Scientist: The target is an acylphosphatase from an unclassified Elusimicrobiota bacterium: MMRLKLRISGSVQGVGYRFFMQGLARRQDLTGWVRNCSNGDVETEAQGQKERLEDFILQLEKGHPWAQVSKIMREPLPEKILEKGFEIRF

The starting binder is a nanobody: QVQLVESGGSLVQPGGSLRLSCAASGRTSSIVLLGWFRQAPGKEREFVAAIFPFIDLTNYADSAKGRFTLSRDNTKNTVYLQMNSLKPDDTAVYYCAALIKPSRGISDEDEFYWGQGTQVTVSS

Predicted complex (target, then binder):
């Protein structure tokens, strides 16, 4: 079980990316949240099994046909106990 | 450029089942996401379920998981929401929604096209 903060840069807003991330996260049993940043990036904290998080990141980079991801920055975070679900923050 | 027509809303008893349909027409090749939201009286519109047609990804809200099934008919650009084990809390207007790939000169926010809605009422 690990937690990551991800910052996703590129052409990633206005294409349903946050809904795409929520669907992927739920399929991989990840908890956390996602939001749009004012500079055009998408930011997320995601928590779950290491292998599932790696698959999640791969799909974030390459799995959305209308998003163009230029960079994904990662930062390890402390785990959150009792976190449930994966929500979109506005 | 996309038109969405819902049908199937009705009055049902708790524990019952209902199937909603949404037919999409117009610029359907540009659809990024097609699915369902709902709005109960006095509450904000909330996500229920959606599919990303080109990557075969289906996403469900927690309230729908295990009880609702989204499916689609590729030949008719139609999605279906099968709702089982209905509860009074599922009472709402259900809206079909489509997110369209941006063409140019557009907002950086997701912009949905909406149907007119279909009423689902779960009551004894």
């Amino acid at each position: 079980m690990m937690r990551l903060k991800l910052r996703i840069s590129g052409s990633v807003q206005g294409v349903g990316y946050r809904f795409f991330m929520q669907g992927l996260a739920r399929r991989q049993d990840l908890t956390g949240w996602v939001r749009n940043c004012s500079n055009g990036d998408v930011e997320t904290e995601a928590q779950g099994q290491k292998e599932r998080l790696e698959d999640f990141i791969l799909q974030l980079e390459k799995g959305h046909p209308w998003a163009q991801v230029s960079k994904i920055m990662r930062e390890p975070l402390p785990e959150k106990i009792l976190e449930k679900g994966f929500e979109i923050r506005f | 450029q996309v038109q969405l027509v819902e049908s199937g809303g009705s009055l049902v008893q708790p524990g019952g089942s209902l199937r909603l349909s949404c037919a999409a027409s117009g610029r359907t090749s540009s659809i990024v996401l097609l699915g369902w939201f709902r709005q109960a009286p006095g509450k904000e519109r909330e996500f229920v379920a959606a599919i990303f047609p080109f990557i075969d990804l289906t996403n469900y809200a927690d309230s729908a998981k295990g009880r609702f099934t989204l499916s689609r008919d590729n030949t008719k650009n139609t999605v279906y929401l099968q709702m089982n084990s209905l509860k009074p809390d599922d009472t709402a207007v259900y809206y079909c929604a489509a997110l369209i790939k941006p063409s140019r000169g557009i907002s950086d926010e997701d912009e949905f096209y909406w149907g007119q809605g279909t009423q689902v009422t779960v009551s004894s």

Numbering runs sequentially along each chain. How does the nanobody sit?

Colleague: All structures and outcomes here come from computation, not measurement. The binder's Leu33, Phe37, Phe47, Phe52 and Phe112 surround Phe19 on a target helix. CDR2 covers the target's Phe20, Gly23 and Leu24, and all three CDRs reach its loop residue Trp66. Binder Asp110 and Asp62 form salt bridges with target Arg18 and Arg26, respectively.

Scientist: Take S107H/D108N in CDR3. Ser107 has no lasting contact, and Asp108 grazes target Gln13, Gly14 and Asn36. What happens?

Colleague: The pair is predicted to boost binding, so both swaps stay. His107 brushes target Gln13 and Gly14, Asn108 hydrogen-bonds through its backbone to target Asn36, and binder Glu109 gains a salt bridge with target Arg18. The loop may sit better, though neither swap can be credited alone.

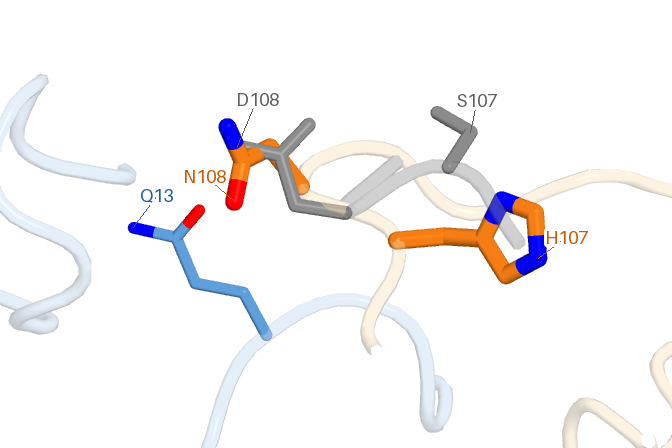
The S107H/D108N swaps beside target Gln13, with old side chains gray, new ones orange and target residues blue. Here and below, any dashes link polar atoms that lie close in one sampled model; the discussion ignores those that don't recur across predictions.

Scientist: What about adding F54L/G105R? Phe54 in CDR2 lies against target Phe20, His64, Pro65 and Trp66, while Gly105 in CDR3 holds nothing.

Colleague: A further boost is predicted, making this mutant the best design so far. Leu54 keeps Pro65 and Trp66, and Arg105 finds no stable partner. Binder Phe52 gains contact with target Gly16, and Ile55 with target Pro65. A smaller side chain may let CDR2 settle, but this pair doesn't isolate that effect.

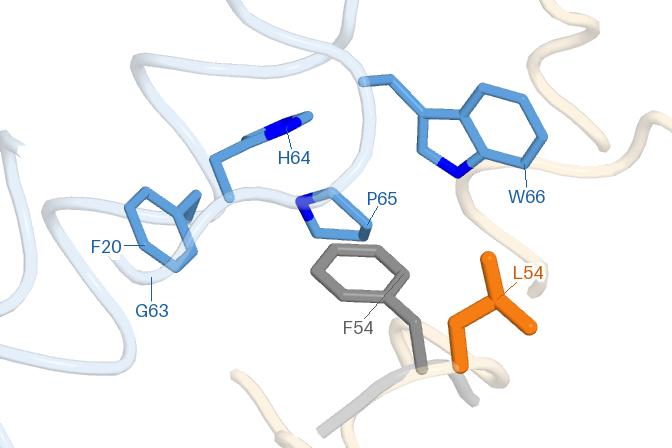
The F54L swap with target Phe20, Gly63, His64, Pro65 and Trp66.

Scientist: And H107Y/F112K? His107 skims target Gln13, and Phe112 in CDR3 rests against target Phe19.

Colleague: That is predicted to diminish binding sharply, and the mutant cannot be placed reliably on the target. Putting a charge into the hydrophobic cluster around Phe19 is a plausible cause, although Tyr107 could contribute.

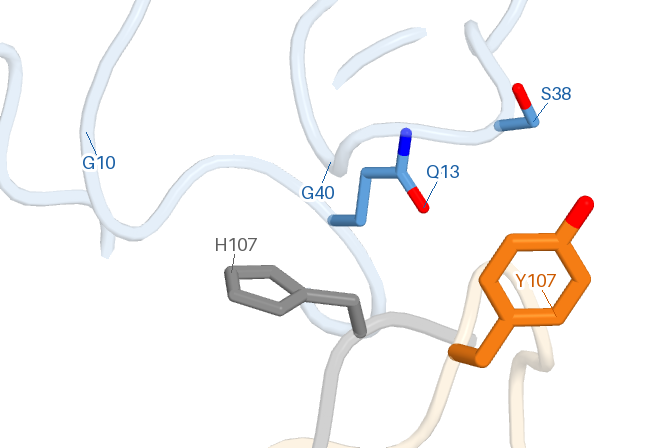
The H107Y swap with target Gly10, Gln13, Ser38 and Gly40.

Scientist: Phe52 in CDR2 touches target Gly16, Phe19 and Phe20. How does F52L fare?

Colleague: It diminishes predicted binding. Leu52 retains only Phe20, which suggests that the broad aromatic ring spans a surface leucine cannot cover.

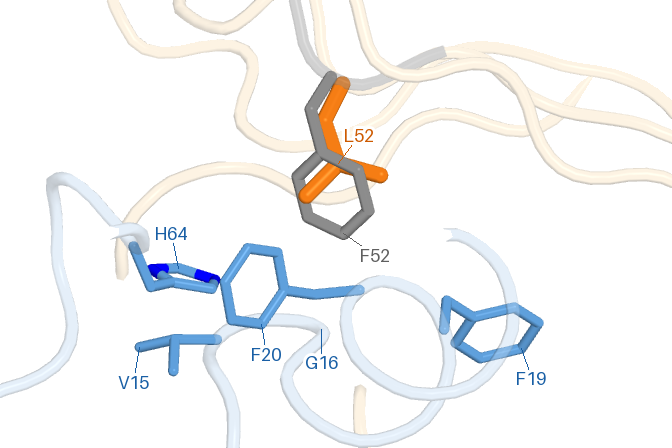
The F52L swap with target Val15, Gly16, Phe19, Phe20 and His64.

Scientist: Consider N108S/F112I. Asn108 lightly contacts target Gln13 and Asn36, and Phe112 meets target Phe19.

Colleague: Predicted binding is greatly diminished. Ser108 makes only glancing contacts, Ile112 loses Phe19, and binder Pro102 leaves target Val15. Binder Asp110 gains a hydrogen bond to target Gly14's backbone, evidently without compensating. Hydrophobicity alone may not suffice at 112, though the swaps aren't separated.

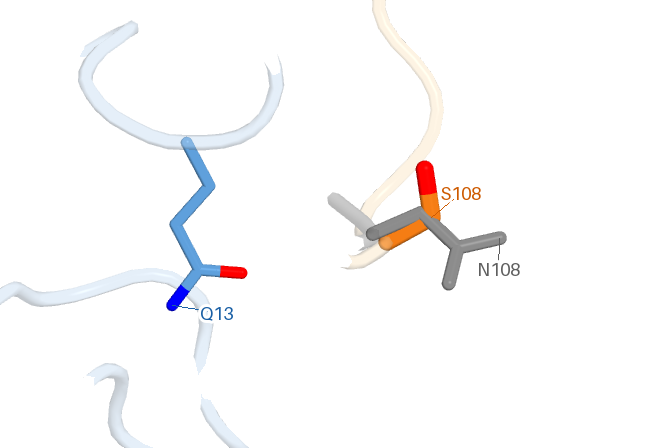
The N108S swap beside target Gln13.

Scientist: What does L54S/N108W do? Leu54 leans on target Pro65 and Trp66, and Asn108 just reaches target Gln13 and Asn36.

Colleague: Together they are predicted to diminish binding. Trp108 lies against Gln13 and makes a backbone hydrogen bond to Asn36, but Ser54 only grazes Pro65 and loses Trp66. That lost nonpolar contact may outweigh anything tryptophan adds.

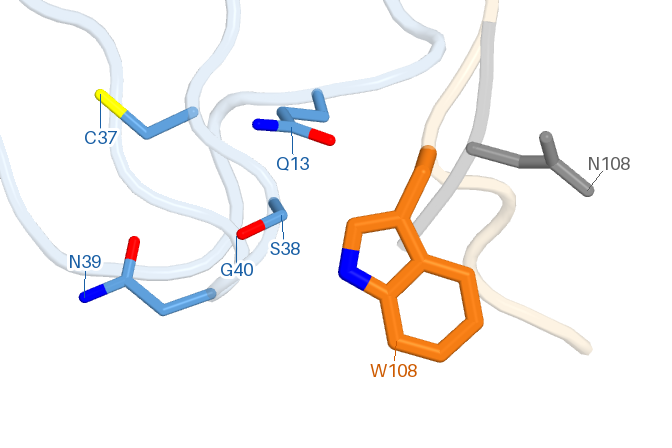
The N108W swap with target Gln13, Cys37, Ser38, Asn39 and Gly40.

Scientist: Now L57P/P102G. Leu57 in CDR2 covers target Phe20, Gly23, Leu24 and Arg27, and Pro102 in CDR3 touches target Val15.

Colleague: The prediction is for severely diminished binding, with no trustworthy arrangement of the complex. Proline restricts the backbone and removes a hydrogen-bond donor, while glycine adds flexibility, so either swap could disturb its loop.

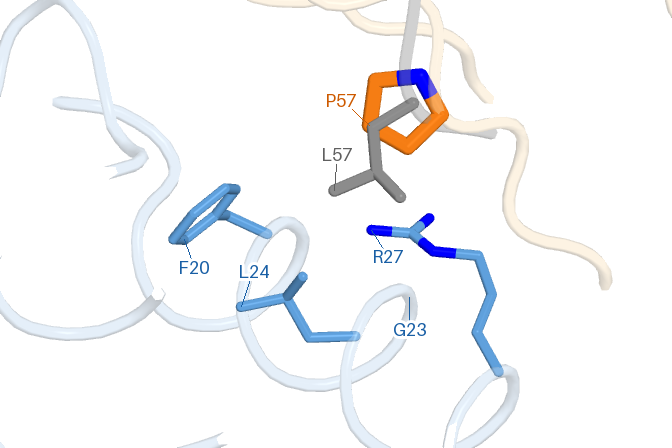
The L57P swap with target Phe20, Gly23, Leu24 and Arg27.

Scientist: Suppose Leu57, on that same helical patch, becomes histidine: L57H alone.

Colleague: Predicted binding is about unchanged, and leucine stays. His57 covers the same residues and hydrogen-bonds to target Arg27 and the Phe20 backbone. Binder Thr58 also bonds to Arg27, while Pro102 loses target Val15. The site seems to tolerate polarity if it stays covered.

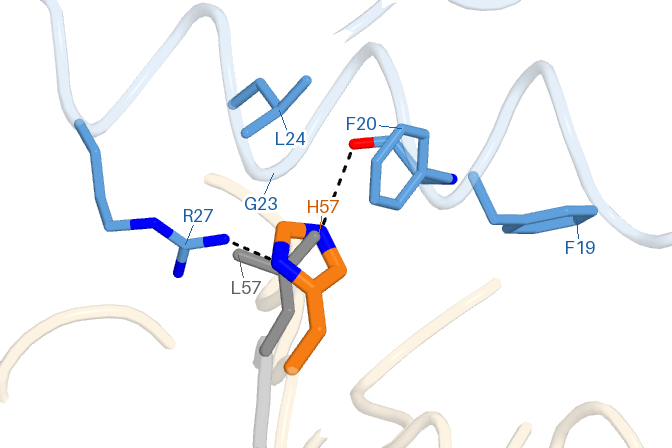
The L57H swap with target Phe19, Phe20, Gly23, Leu24 and Arg27.

Scientist: And L57M/T58V? Beside Leu57 and its patch, Thr58 makes faint contact with target Gly23.

Colleague: Binding is predicted to hold roughly level, so neither is adopted. Met57 keeps target Phe20 and Arg27, Val58 brushes Arg27, and binder Arg105 hydrogen-bonds to target Ser11. Methionine may be a passable nonpolar substitute, unless the other changes offset a loss.

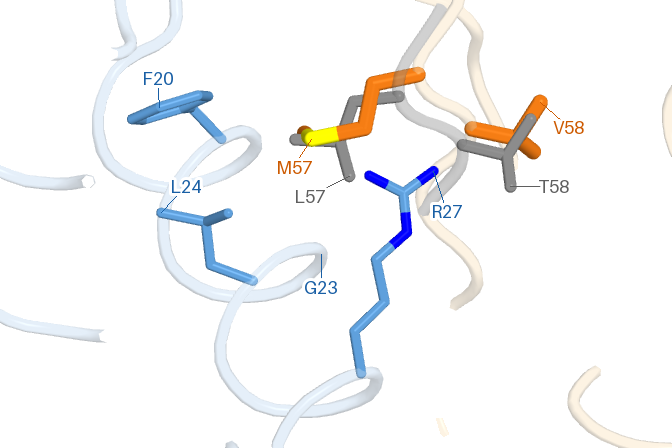
The L57M/T58V swaps with target Phe20, Gly23, Leu24 and Arg27.

Scientist: How about L57N, again replacing the leucine over target Phe20, Gly23, Leu24 and Arg27?

Colleague: This one is predicted to diminish binding. Asn57 hydrogen-bonds to Arg27 but gives up the nonpolar contacts. Binder Thr58 and Asn59 also gain hydrogen bonds, to target Arg27 and Arg26 respectively. Since histidine and methionine both keep Phe20, covering that ring seems to matter more than adding polar bonds.

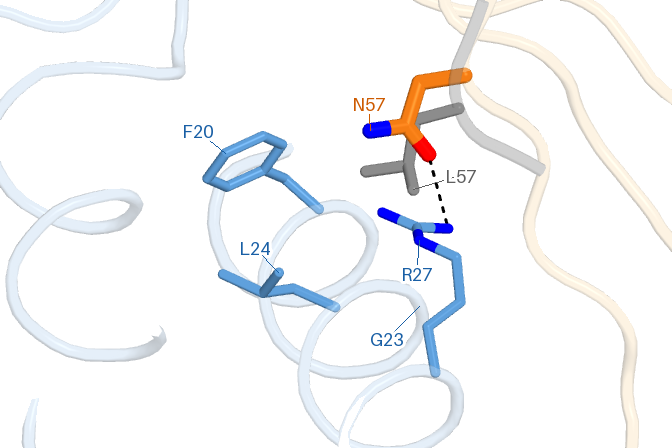
The L57N swap with target Phe20, Gly23, Leu24 and Arg27.

Scientist: In L33M/I55R, Leu33 of CDR1 starts against target Phe19, and Ile55 of CDR2 against target Phe20 and Pro65. The result?

Colleague: Diminished binding is the prediction. Both new residues keep those partners, and Arg55 adds hydrogen bonds to target Gln59 and the Gly63 backbone. The contacts don't explain the decline, though partly burying a charge could be costly.

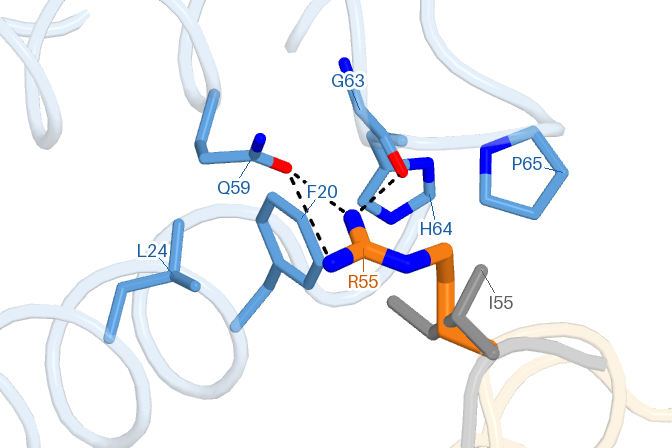
The I55R swap with target Phe20, Leu24, Gln59, Gly63, His64 and Pro65.

Scientist: What of P102Q, at the proline touching target Val15?

Colleague: It is expected to diminish binding. Gln102 makes no lasting contact. Proline probably offers both a small nonpolar surface for Val15 and some rigidity for CDR3.

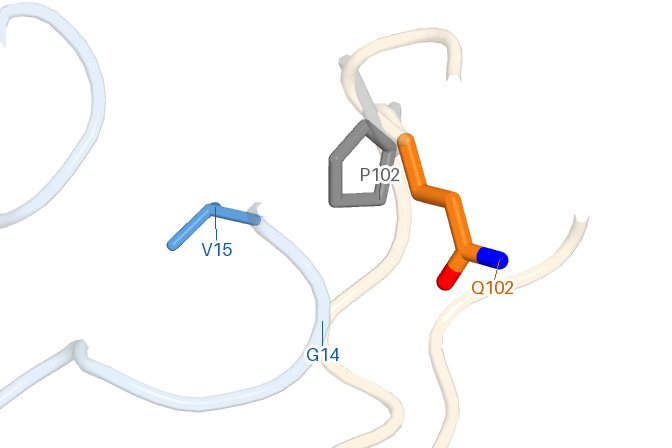
The P102Q swap with target Gly14 and Val15.

Scientist: Take N59T in CDR2. Asn59 hydrogen-bonds to target Gln22 and the Phe19 backbone, and lies against Gln22 and Gly23.

Colleague: This swap is predicted to boost binding greatly and joins the best design so far. Thr59 keeps a hydrogen bond to Gln22, bonds to the Gly23 backbone instead of Phe19's, and now nestles against Phe19. With both a hydroxyl and a methyl group, threonine seems to suit this border between polar and hydrophobic surfaces.

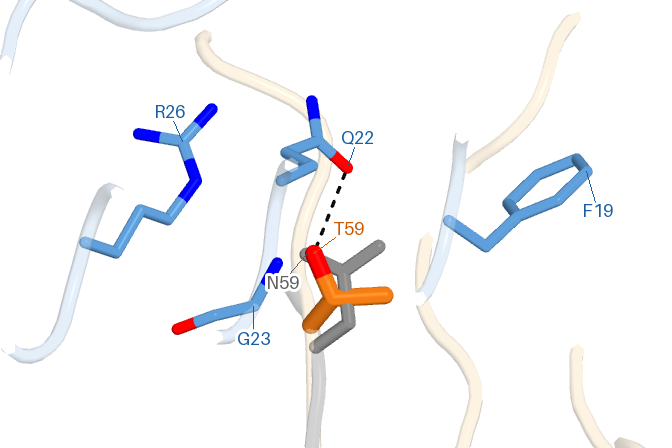
The N59T swap with target Phe19, Gln22, Gly23 and Arg26.

Scientist: And L99F/E109P in CDR3? Leu99 touches target Val15, and Glu109 forms a salt bridge with target Arg18.

Colleague: Together they diminish predicted binding by a wide margin. Phe99 reaches target Gly14 and Val15, and Pro109 meets target Gln13, but the salt bridge is gone. Binder Pro102 loses Val15, and Asp110 loses Gly14 and its hydrogen bond to Val15. Either added bulk or the proline could be displacing CDR3.

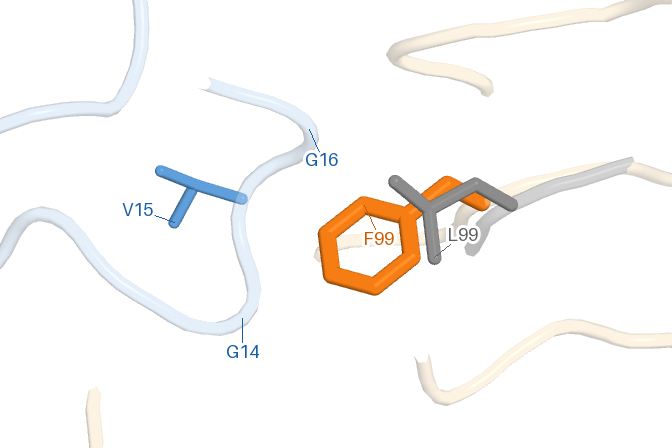
The L99F swap with target Gly14, Val15 and Gly16.

Scientist: What happens with L57Y/F112L? Leu57 spans target Phe20 to Arg27, and Phe112 adjoins target Phe19.

Colleague: Binding is predicted to diminish steeply, and no dependable binding position emerges. Tyrosine might crowd the helix. Every mutant replacing Phe112 also fares much worse, which points to its ring, but each carries a second swap.

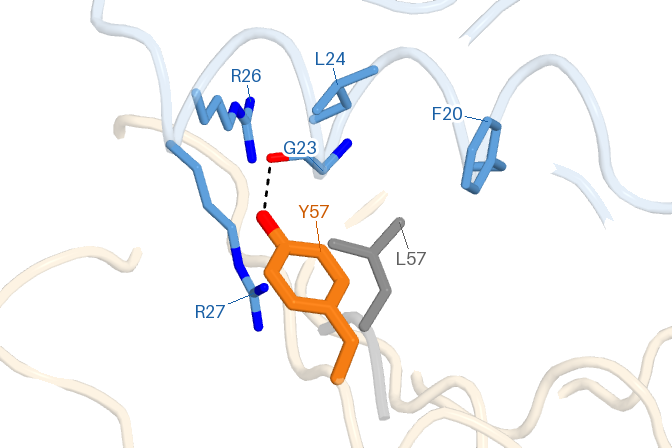
The L57Y swap with target Phe20, Gly23, Leu24, Arg26 and Arg27.

Scientist: And L54F, restoring phenylalanine where Leu54 meets target Pro65 and Trp66?

Colleague: The reversal is predicted to diminish binding substantially. Phe54 keeps Trp66 but loses Pro65. This single swap supports leucine's role in the earlier F54L/G105R gain, probably because its shape fits that loop better.

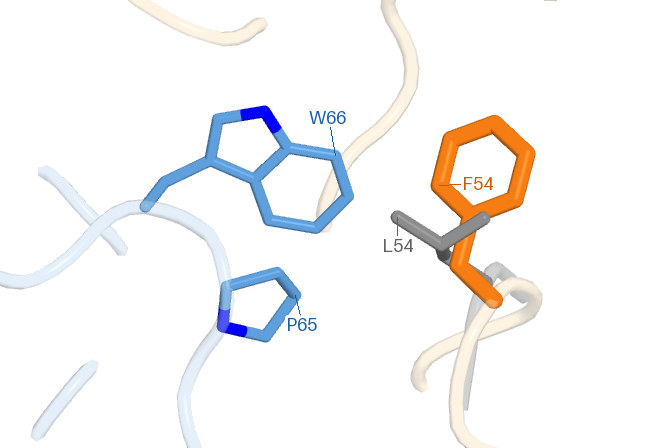
The L54F swap with target Pro65 and Trp66.

Scientist: Which design comes out best overall?

Colleague: The one carrying F54L/N59T/G105R/S107H/D108N, with a confidently modelled interface and a large predicted boost in binding over the start: QVQLVESGGSLVQPGGSLRLSCAASGRTSSIVLLGWFRQAPGKEREFVAAIFPLIDLTTYADSAKGRFTLSRDNTKNTVYLQMNSLKPDDTAVYYCAALIKPSRRIHNEDEFYWGQGTQVTVSS

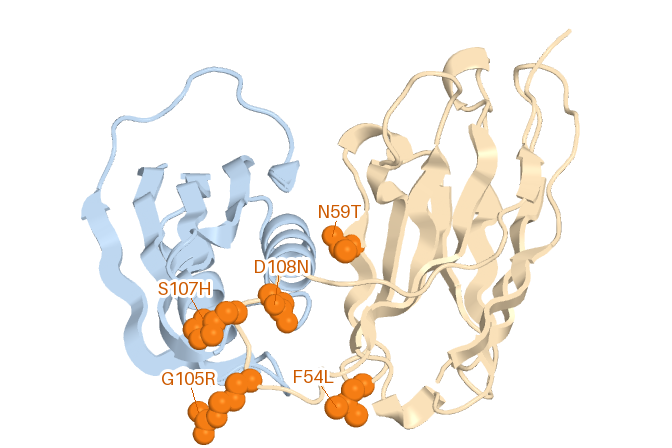
The whole final complex, with the target pale blue, the binder pale orange and side chains that differ from the start as orange spheres.

Scientist: So what does this target want from a binder?

Colleague: The predictions favor hydrophobic cover for target Phe19 and Phe20, with phenylalanine at binder position 52 and probably 112, alongside Leu33, Phe37, Phe47 and Ile55. They favor threonine at 59, meeting target Phe19 while hydrogen-bonding to the helix, and leucine at 54 against target Pro65 and Trp66. Position 57 needs to cover target Phe20, as leucine, histidine and apparently methionine can. In CDR3, the favored design keeps Leu99 and Pro102 against target Val15, and acidic Glu109 and Asp110 at target Arg18. Framework Asp62 likewise pairs with target Arg26.

They disfavor shrinking Phe52, putting phenylalanine at 54, replacing Pro102 and trading nonpolar cover for hydrogen bonds. Charges within the hydrophobic patch and new prolines at contact positions also look risky, though that evidence comes only from paired swaps.